Designing a minibinder against a Microbacterium RNA polymerase sigma factor

The target is an RNA polymerase sigma factor from Microbacterium.

Target sequence: MSAREKRRDAAIASAREEFAALFAEHRTTVRRYLERGLSNDDDVDDVLGDVFMLAWVKFDPKRPFRLAWLLKVADNKLRDHERGAKARARLFDAIGLMSVPGAGRADVLDHLAVRQAVATLNQRERSIVELIYSERLSAGEVAVRLGCSQAAVNTALSRARTKLRAQLATESDAAPPVSTTGLVAVPRGDS

Starting binder: SEDEDLSDLDKFERPIFKFFLKKYRKNGFSTEELLEYIEREYGDRIESESWRKLKKVFKKVLL

The two are predicted to dock like this:
């Protein structure tokens, strides 16, 4: 290990002790704030982790953060989380499988099922799906980003949707309780 | 088995690993995509030995 690496590691070790104490001081207040904006503990813990990591990345022992700053970070992460949920809803709509808001296990399975199905896609298909539904890029913007034609993006997206539809249809093969009519489709107030 | 692998991580490293594991599970990252993302976004904030331990644990859990 180089002398430069040893000096960097020593600075990180010193800073992390101070950070841990400061974050722990405010953790309960930040968590309560997130609980007002989120409906389940798993989402609260996920967003709290995002707040922890951003706070750590930005931490400067010479200028430690205050509660007000942490709450601004928490609010920004809540907004990001809402955008992610909308992206998943748009994907379900695009593949012809709409989740219906309901209690308990069915909602959790729908989220897990999408993530698991996306994980079965090849790298190119997954990148295209994520850019369109998570980043809200058009097929043309994806084509520029990936350095390929829009026709290639459309073909790969069509293949990805077919794979996702087949995967998620077999999981929902048992008598689905609802039709696609009347589902929550597109969030209002989108950018 | 995943909880057993956390024994090599200290109490600062464990929240970091859990954060990244949740990112992997919720966003559909491949293992390589996750490790590249972590190194790019957080590499300057993680001690060299902590980074080596985290990568080792990720490879065990995500394989």
């Amino acid at each position: 290990m180089s002398a430069r690496e040893k000096r960097r590691d020593a600075a990180i070790a010193s800073a992390r002790e101070e950070f841990a104490a400061l974050f722990a001081e405010h953790r309960t207040t930040v968590r309560r704030y997130l609980e007002r904006g989120l409906s389940n503990d798993d989402d609260v813990d996920d967003v709290l982790g995002d707040v922890f990591m951003l706070a750590w990345v930005k931490f400067d022992p010479k200028r430690p953060f205050r509660l007000a700053w942490l709450l601004k970070v928490a609010d920004n992460k809540l907004r990001d989380h809402e955008r992610g949920a909308k992206a998943r809803a748009r994907l379900f709509d695009a593949i012809g499988l709409m989740s219906v808001p309901g209690a308990g296990r069915a909602d959790v399975l729908d989220h897990l099922a999408v993530r698991q199905a996306v994980a079965t896609l090849n790298q190119r298909e997954r990148s295209i799906v994520e850019l369109i539904y998570s980043e809200r890029l058009s097929a043309g913007e994806v084509a520029v980003r990936l350095g390929c034609s829009q026709a290639a993006v459309n073909t790969a997206l069509s293949r990805a949707r077919t794979k996702l539809r087949a995967q998620l249809a077999t999981e929902s093969d048992a008598a689905p309780p609802v039709s696609t009519t009347g589902l929550v489709a597109v969030p209002r107030g989108d950018s | 088995s995943e909880d057993e692998d956390l024994s090599d991580l200290d109490k600062f490293e464990r929240p970091i690993f859990k954060f990244f594991l949740k990112k992997y599970r919720k966003n559909g990252f491949s293992t390589e995509e996750l490790l590249e993302y972590i190194e790019r976004e957080y590499g300057d904030r993680i001690e060299s030995e902590s980074w080596r331990k985290l990568k080792k644990v990720f490879k065990k859990v995500l394989l």

All structures here are predicted, and each effect on binding is a computed judgment of the modelled interface, not a measurement.

1. The first replacements are D3->E and P15->A. Binder D3 has no steady target contact, while P15, in helix 2, rests against target F52. The pair is predicted to stabilize the complex, so this design becomes the template, the best so far and the base for further changes. A15 keeps the F52 contact and E3 stays free. Alanine may suit the helix better than proline, though the contacts show no clear cause.

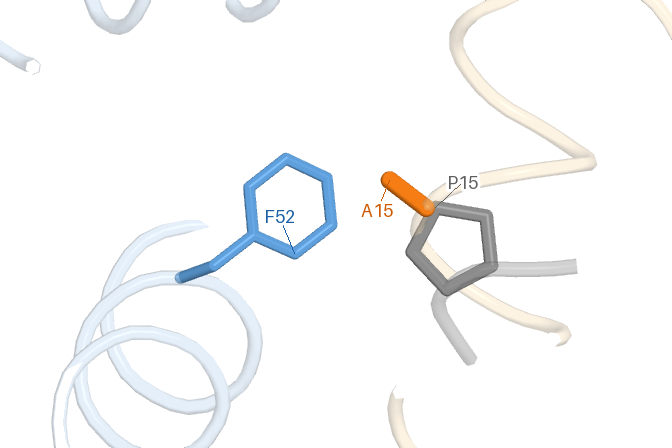
P15->A beside target F52, with the old side chain in gray, the new one in orange and target residues in blue. These views use one predicted model apiece and draw its polar contacts as dashes; a bond that most other predictions lack is treated as absent in the text.

2. This step combines F19->Y, Y42->F, R45->V and S50->Y. Binder F19 lies on target G49, D50 and M53, and Y42 on M53 and V57. Binder R45 leans on target W56 and V57 and hydrogen-bonds to the W56 and F59 backbone, while S50 grazes target R16. The set is predicted to destabilize the complex greatly and is dropped. No reliable binding pose emerges. Valine cannot make arginine's side-chain hydrogen bonds, which is one plausible cause.

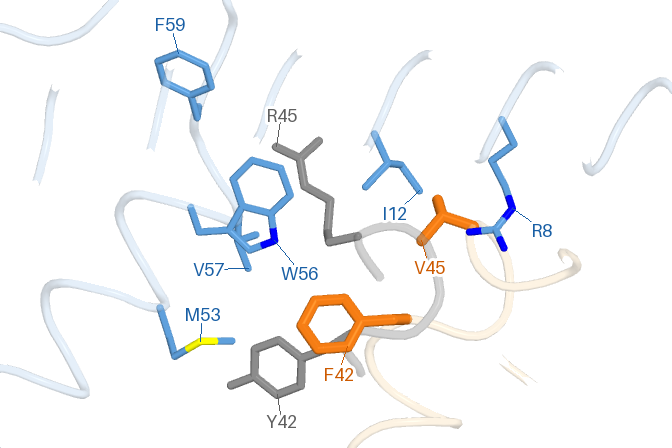
R45->V and Y42->F, overlaid on the earlier pose, near target M53, W56, V57 and F59.

3. Next come K22->L, N27->S, R45->E and I46->T. Binder K22 brushes target D42, D45 and D46, and N27 brushes R115. In the binder's loop, R45 holds target W56, V57 and F59, and the I46 backbone bonds to target R8. Strong destabilization is predicted, so the template stands. The binder cannot be placed with confidence. Losing R45 is again a suspect, as is removing a positive charge beside the target's aspartates.

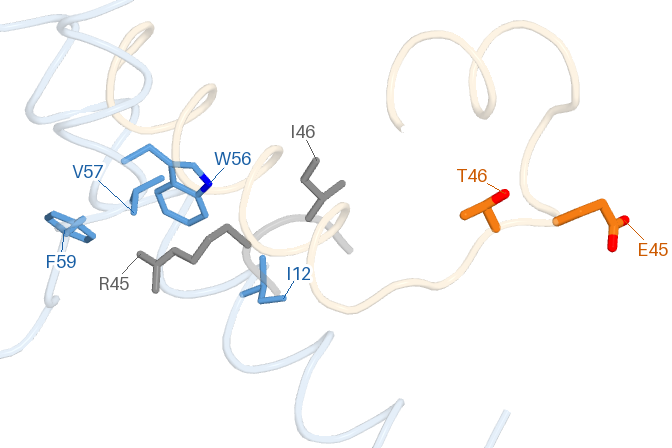
R45->E and I46->T, overlaid on the earlier pose, with target I12, W56, V57 and F59.

4. K22->R, N27->H and S50->D alter binder residues that lightly touch the target's D42/D45/D46 patch, R115 and R16, respectively. Together they are predicted to destabilize the complex severely, and none is kept. With no dependable pose and such faint original contacts, the cause is unclear.

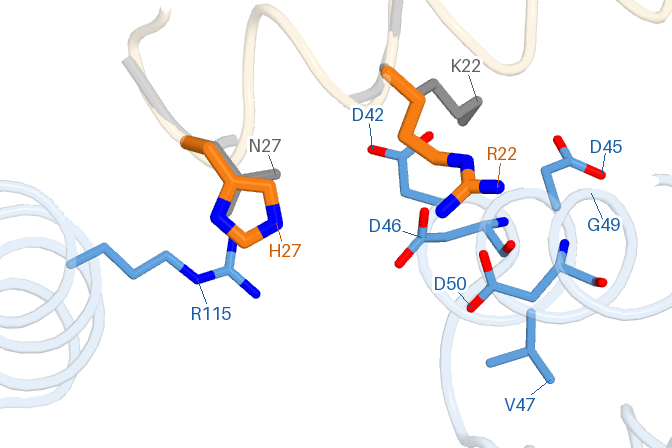
K22->R and N27->H, overlaid on the earlier pose, near target D42, D45, D46 and R115.

5. The replacements are E2->I, E47->D and S50->T. Binder E2 has no steady partner, E47 lies against target D9, I12 and A13 and forms a salt bridge with R16, and S50 only grazes R16. This combination is predicted to stabilize the complex and becomes the template. In a shifted pose, D47 keeps the salt bridge, T50 hydrogen-bonds to R16 and binder E13 settles against it too; I2 stays free. Fuller engagement of that target arginine probably helps, though no single replacement can be credited.

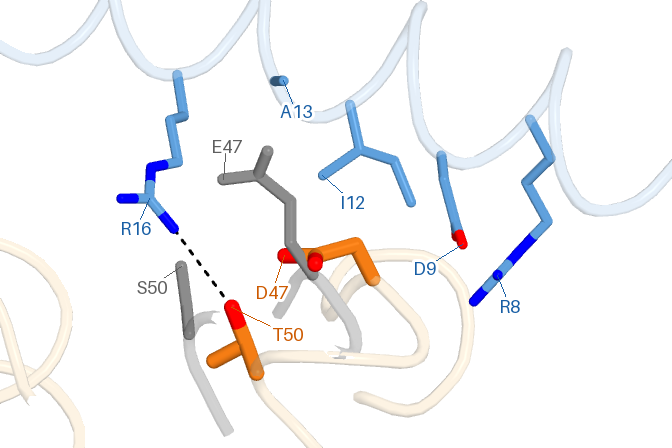
E47->D and S50->T with target D9, I12, A13 and R16.

6. F12->V is paired with K26->Q. Binder F12 nestles among target R16, F19, F52 and W56, and K26 forms a salt bridge with target D46. The prediction is a much less stable complex, leaving the template unchanged. The binder shifts, V12 reaches only R16, and Q26 has no lasting contact. Valine seems too small for the aromatic pocket, and the lost charge pair may add to the cost.

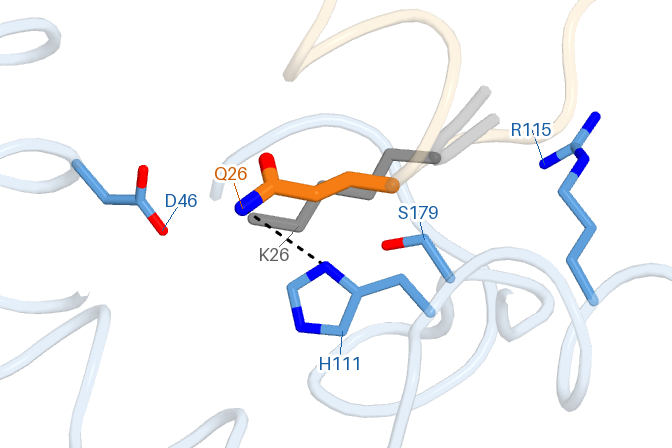
K26->Q with target D46, H111 and R115.

7. F12->Y and Y42->N change the binder residue in that aromatic pocket and the one covering target M53 and V57. They are predicted to destabilize the complex sharply and are discarded. No trustworthy pose is found. The pocket may not accommodate a hydroxyl, or the small, polar asparagine may cover M53 and V57 poorly.

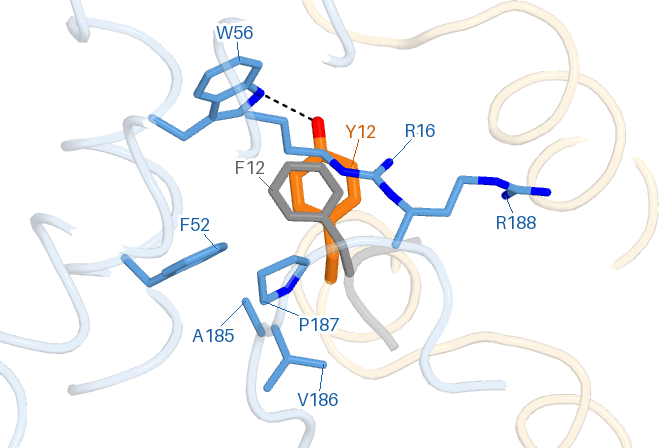
F12->Y near target R16, F52 and W56.

8. Here the replacements are E13->Y and L21->F. Binder E13 lies against target R16 and pairs with its charge, whereas L21 has no steady target contact. A large predicted destabilization rules the pair out. Y13 touches target R16 and W56 and F21 stays free, but the binder moves, taking A15 off target F52 and D47 off I12. The added bulk may displace the binder at the expense of existing packing.

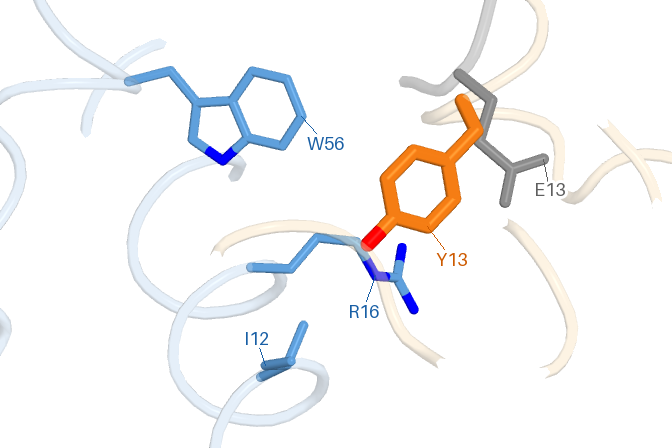
E13->Y with target I12, R16 and W56.

9. E13->K reverses the charge of that same partner of target R16, and K18->M changes a binder residue with no regular contact. The variant is predicted to destabilize the complex heavily and is set aside. K13 puts a positive charge close to R16, the pose shifts, and binder T50 loses its hydrogen bond to that arginine. Repulsion is the likely problem, and a new salt bridge from binder K22 to target D46 does not make up for it.

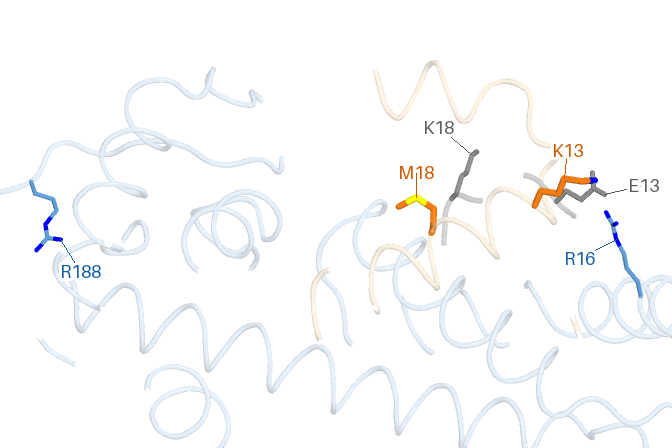
E13->K and K18->M with target R16 and R188.

10. This step makes F12->H and Y42->R, where the binder's rings meet target R16, F19, F52 and W56, and target M53 and V57, respectively. Predicted stability falls steeply, and the template stays. The binder has no convincing placement. Both replacements bring polar groups onto largely hydrophobic surfaces, which probably suits them poorly.

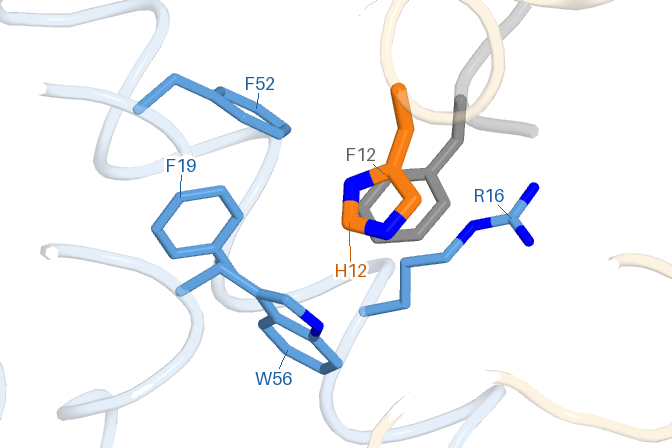
F12->H among target R16, F19, F52 and W56.

11. E4->F, F20->L and L62->I come together. Of these binder residues, only F20 has a steady contact, with target M53. The trio is predicted to destabilize the complex markedly and is not retained. L20 loses M53, F4 merely skims target L183, V184 and V186, and I62 stays free. The pose also shifts, breaking the salt bridge from binder D47 to target R16. Leucine may lack the reach needed at position 20.

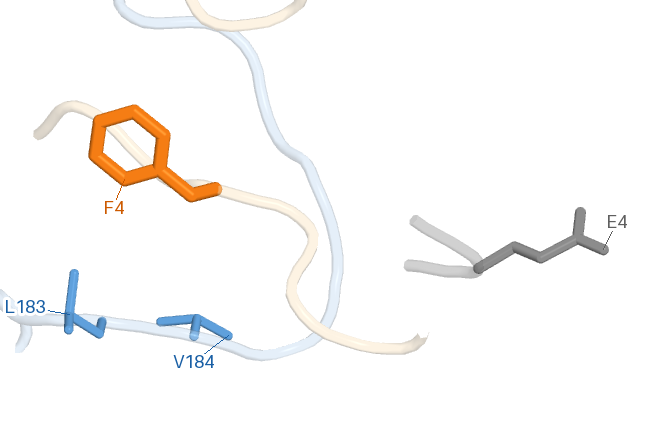
E4->F near target L183 and V184, with the old binder overlaid on the new pose.

12. F12->L changes the binder's pocket residue, while D47->G removes the side chain that touches target D9 and I12 and pairs with R16. The complex is predicted to be far less stable, so both are dropped. No pose is well supported. Leucine may be a poor substitute for a flat ring, but glycine also gives up a salt bridge and could loosen the loop.

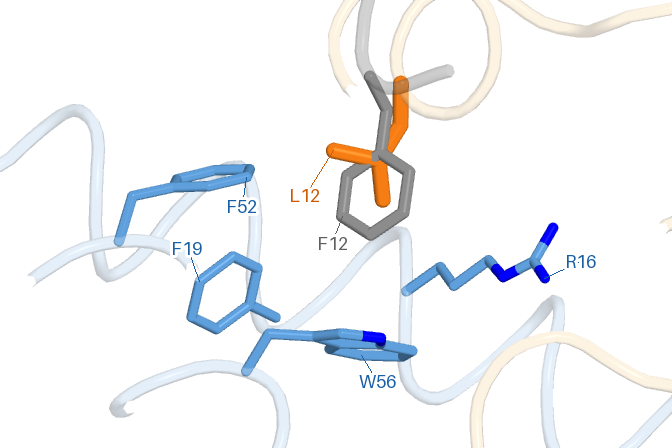
F12->L among target R16, F19, F52 and W56.

13. The replacements are K18->R, Y42->W, R45->E and I46->V. Binder K18 is free, Y42 covers target M53 and V57, R45 bonds to the backbone of target W56, V57 and F59, and the I46 backbone bonds to target R8. The set is predicted to destabilize the complex greatly, and the template holds. In the shifted pose, W42 still covers M53 and V57, but E45 keeps only its own backbone bond to W56, and V46 just brushes target R8 and I12. A weakened loop is the likeliest explanation, consistent with steps 2 and 3.

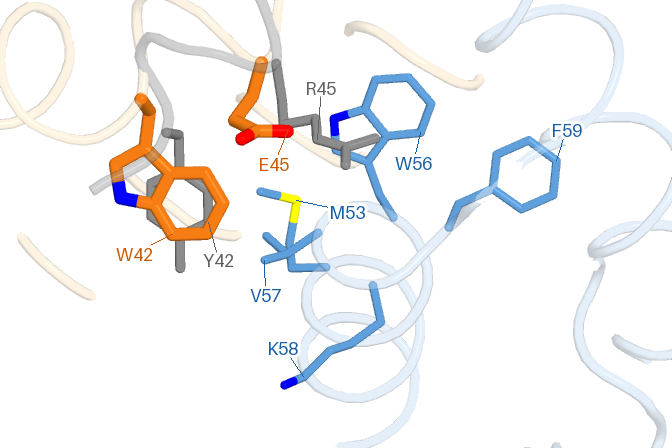
R45->E and Y42->W with target M53, W56, V57 and F59.

14. Helix 2 receives K11->D, E13->Q, I16->M and K22->R. Binder K11 has no steady partner, E13 pairs with target R16, I16 grazes target F52 and M53, and K22 grazes D45 and D46. These replacements are predicted to stabilize the complex, and all enter the template. M16 packs against target R16, M53 and W56, while R22 forms a salt bridge with D46 and bonds to the D45 backbone. Q13 still lies on R16, and D11 comes near target F23 and R27. The pose shifts, moving binder F12 and A15 from target F52 toward F23. Better packing and charge pairing may both contribute. Evidently position 13 can do without its salt bridge here, and R22, also part of step 4, is acceptable in this setting.

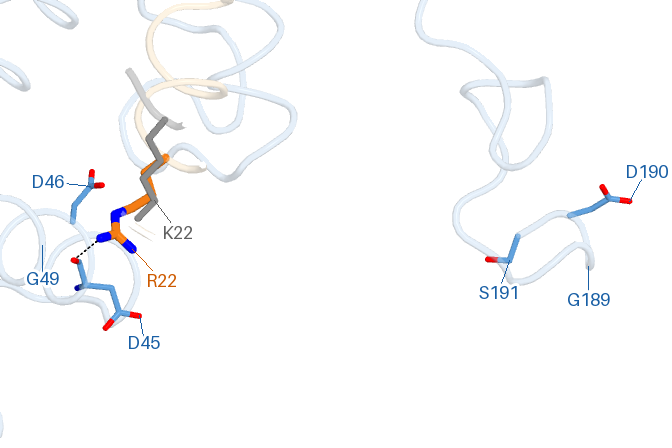
K22->R with target D45, D46 and G49.

15. D11->Y and R22->W replace the binder aspartate near target F23 and R27 and the arginine holding target D45 and D46. They are predicted to destabilize the complex and are not carried forward. Y11 rests on target A20, while W22 hydrogen-bonds to D46 and touches V108. Binder F12 and A15 slide back from target F23 to F52. A neutral ring probably serves the acidic patch less well than a positive charge does.

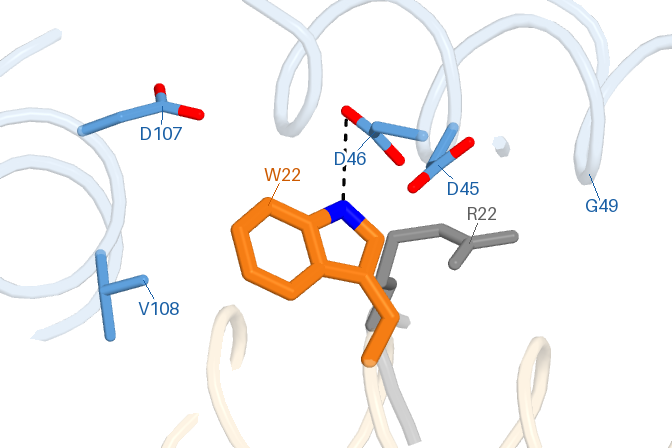
R22->W with target D45, D46 and V108.

16. This step tries M16->F, F19->M, Y42->I and D47->F. Binder M16, F19 and Y42 all surround target M53, while D47 touches target I12 and A13 and pairs with R16. Severe destabilization is predicted, so the template is kept. The binding pose is unresolved. Reshaping so much of the packing around M53 while removing a salt bridge may be too disruptive, even with hydrophobic substitutes.

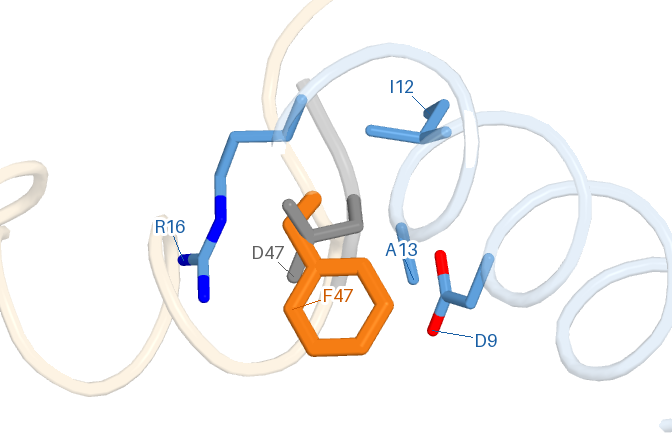
D47->F with target D9, I12, A13 and R16.

17. D44->E lengthens a binder loop residue that skims target I12, and L54->Y changes a helix 4 residue with no steady target contact. The pair is predicted to stabilize the complex and joins the template. E44 only brushes target R8 and I12, and Y54 stays off the target. Elsewhere, binder K26 gains a salt bridge to target D42 and N27 a hydrogen bond to R115, while binder T50 loses its bond to R16 and M16 leaves W56. Any benefit seems indirect, since the new side chains' own contacts do not explain it.

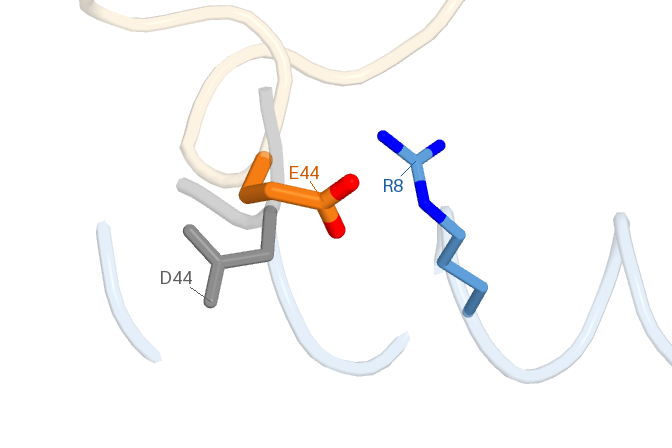
D44->E beside target R8.

18. R14->L, K18->A and V57->A all affect binder residues without steady target contacts. They are predicted to destabilize the complex strongly and are discarded. The new side chains also stay off the target, yet the pose shifts. Binder R22 and K26 lose their salt bridges to target D46 and D42, and R45 loses its bond to the W56 backbone. Altered packing within the binder, or its reduced positive charge, could be responsible.

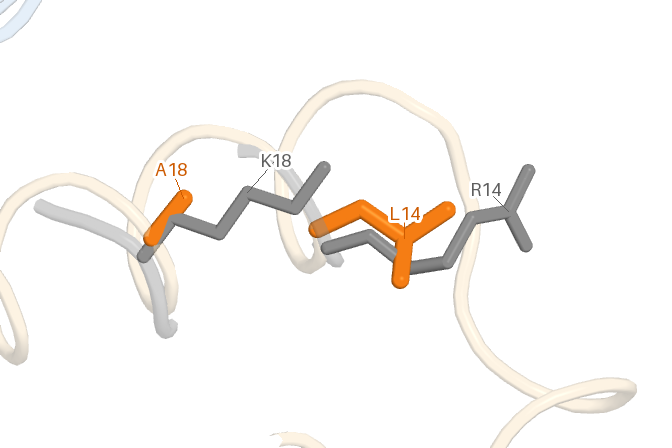
R14->L and K18->A, with no target residue close enough to be drawn.

The best design overall is the template from step 17, predicted to form a far more stable complex than the starting binder. It carries E2->I, D3->E, K11->D, E13->Q, P15->A, I16->M, K22->R, D44->E, E47->D, S50->T and L54->Y.

Final binder: SIEEDLSDLDDFQRAMFKFFLRKYRKNGFSTEELLEYIEREYGERIDSETWRKYKKVFKKVLL

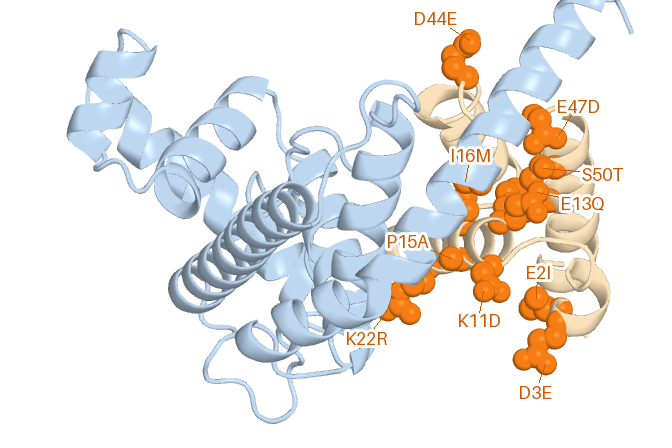
The whole final complex, with the target in pale blue, the binder in pale orange and side chains that differ from the start as orange spheres.

Against this target, the predictions favor a closely fitted hydrophobic center bordered by complementary charges. Because replacements always come in groups, the preferences at individual positions are inferences. At the center, they favor phenylalanine at binder position 12, against target F19, A20, F23 and W56, with a small A15 beside it. Binder M16, F19, F20 and Y42 supply the hydrophobic and aromatic cover for target M53.

Along one edge, the predictions favor positive side chains at binder positions 22, 23 and 26, facing target D42, D45, D46 and D50, with binder N27 bonding to target R115. The target's R16 takes acidic partners, binder D10 and D47, plus a neutral Q13, and target R27 pairs with binder D11. Binder R45 secures the loop to the backbone of target W56 and F59, supported by hydrogen bonds from binder G43 to target R8 and from S48 to target D9.

The predictions disfavor every tested variant that replaces binder F12, F19, F20, Y42 or R45, even conservatively. They also argue against a positive charge or bulky ring at position 13 and against losing the charge at 22. Residues away from the interface deserve care too, since changing binder R14, K18 and V57 together is enough to disturb the modelled complex.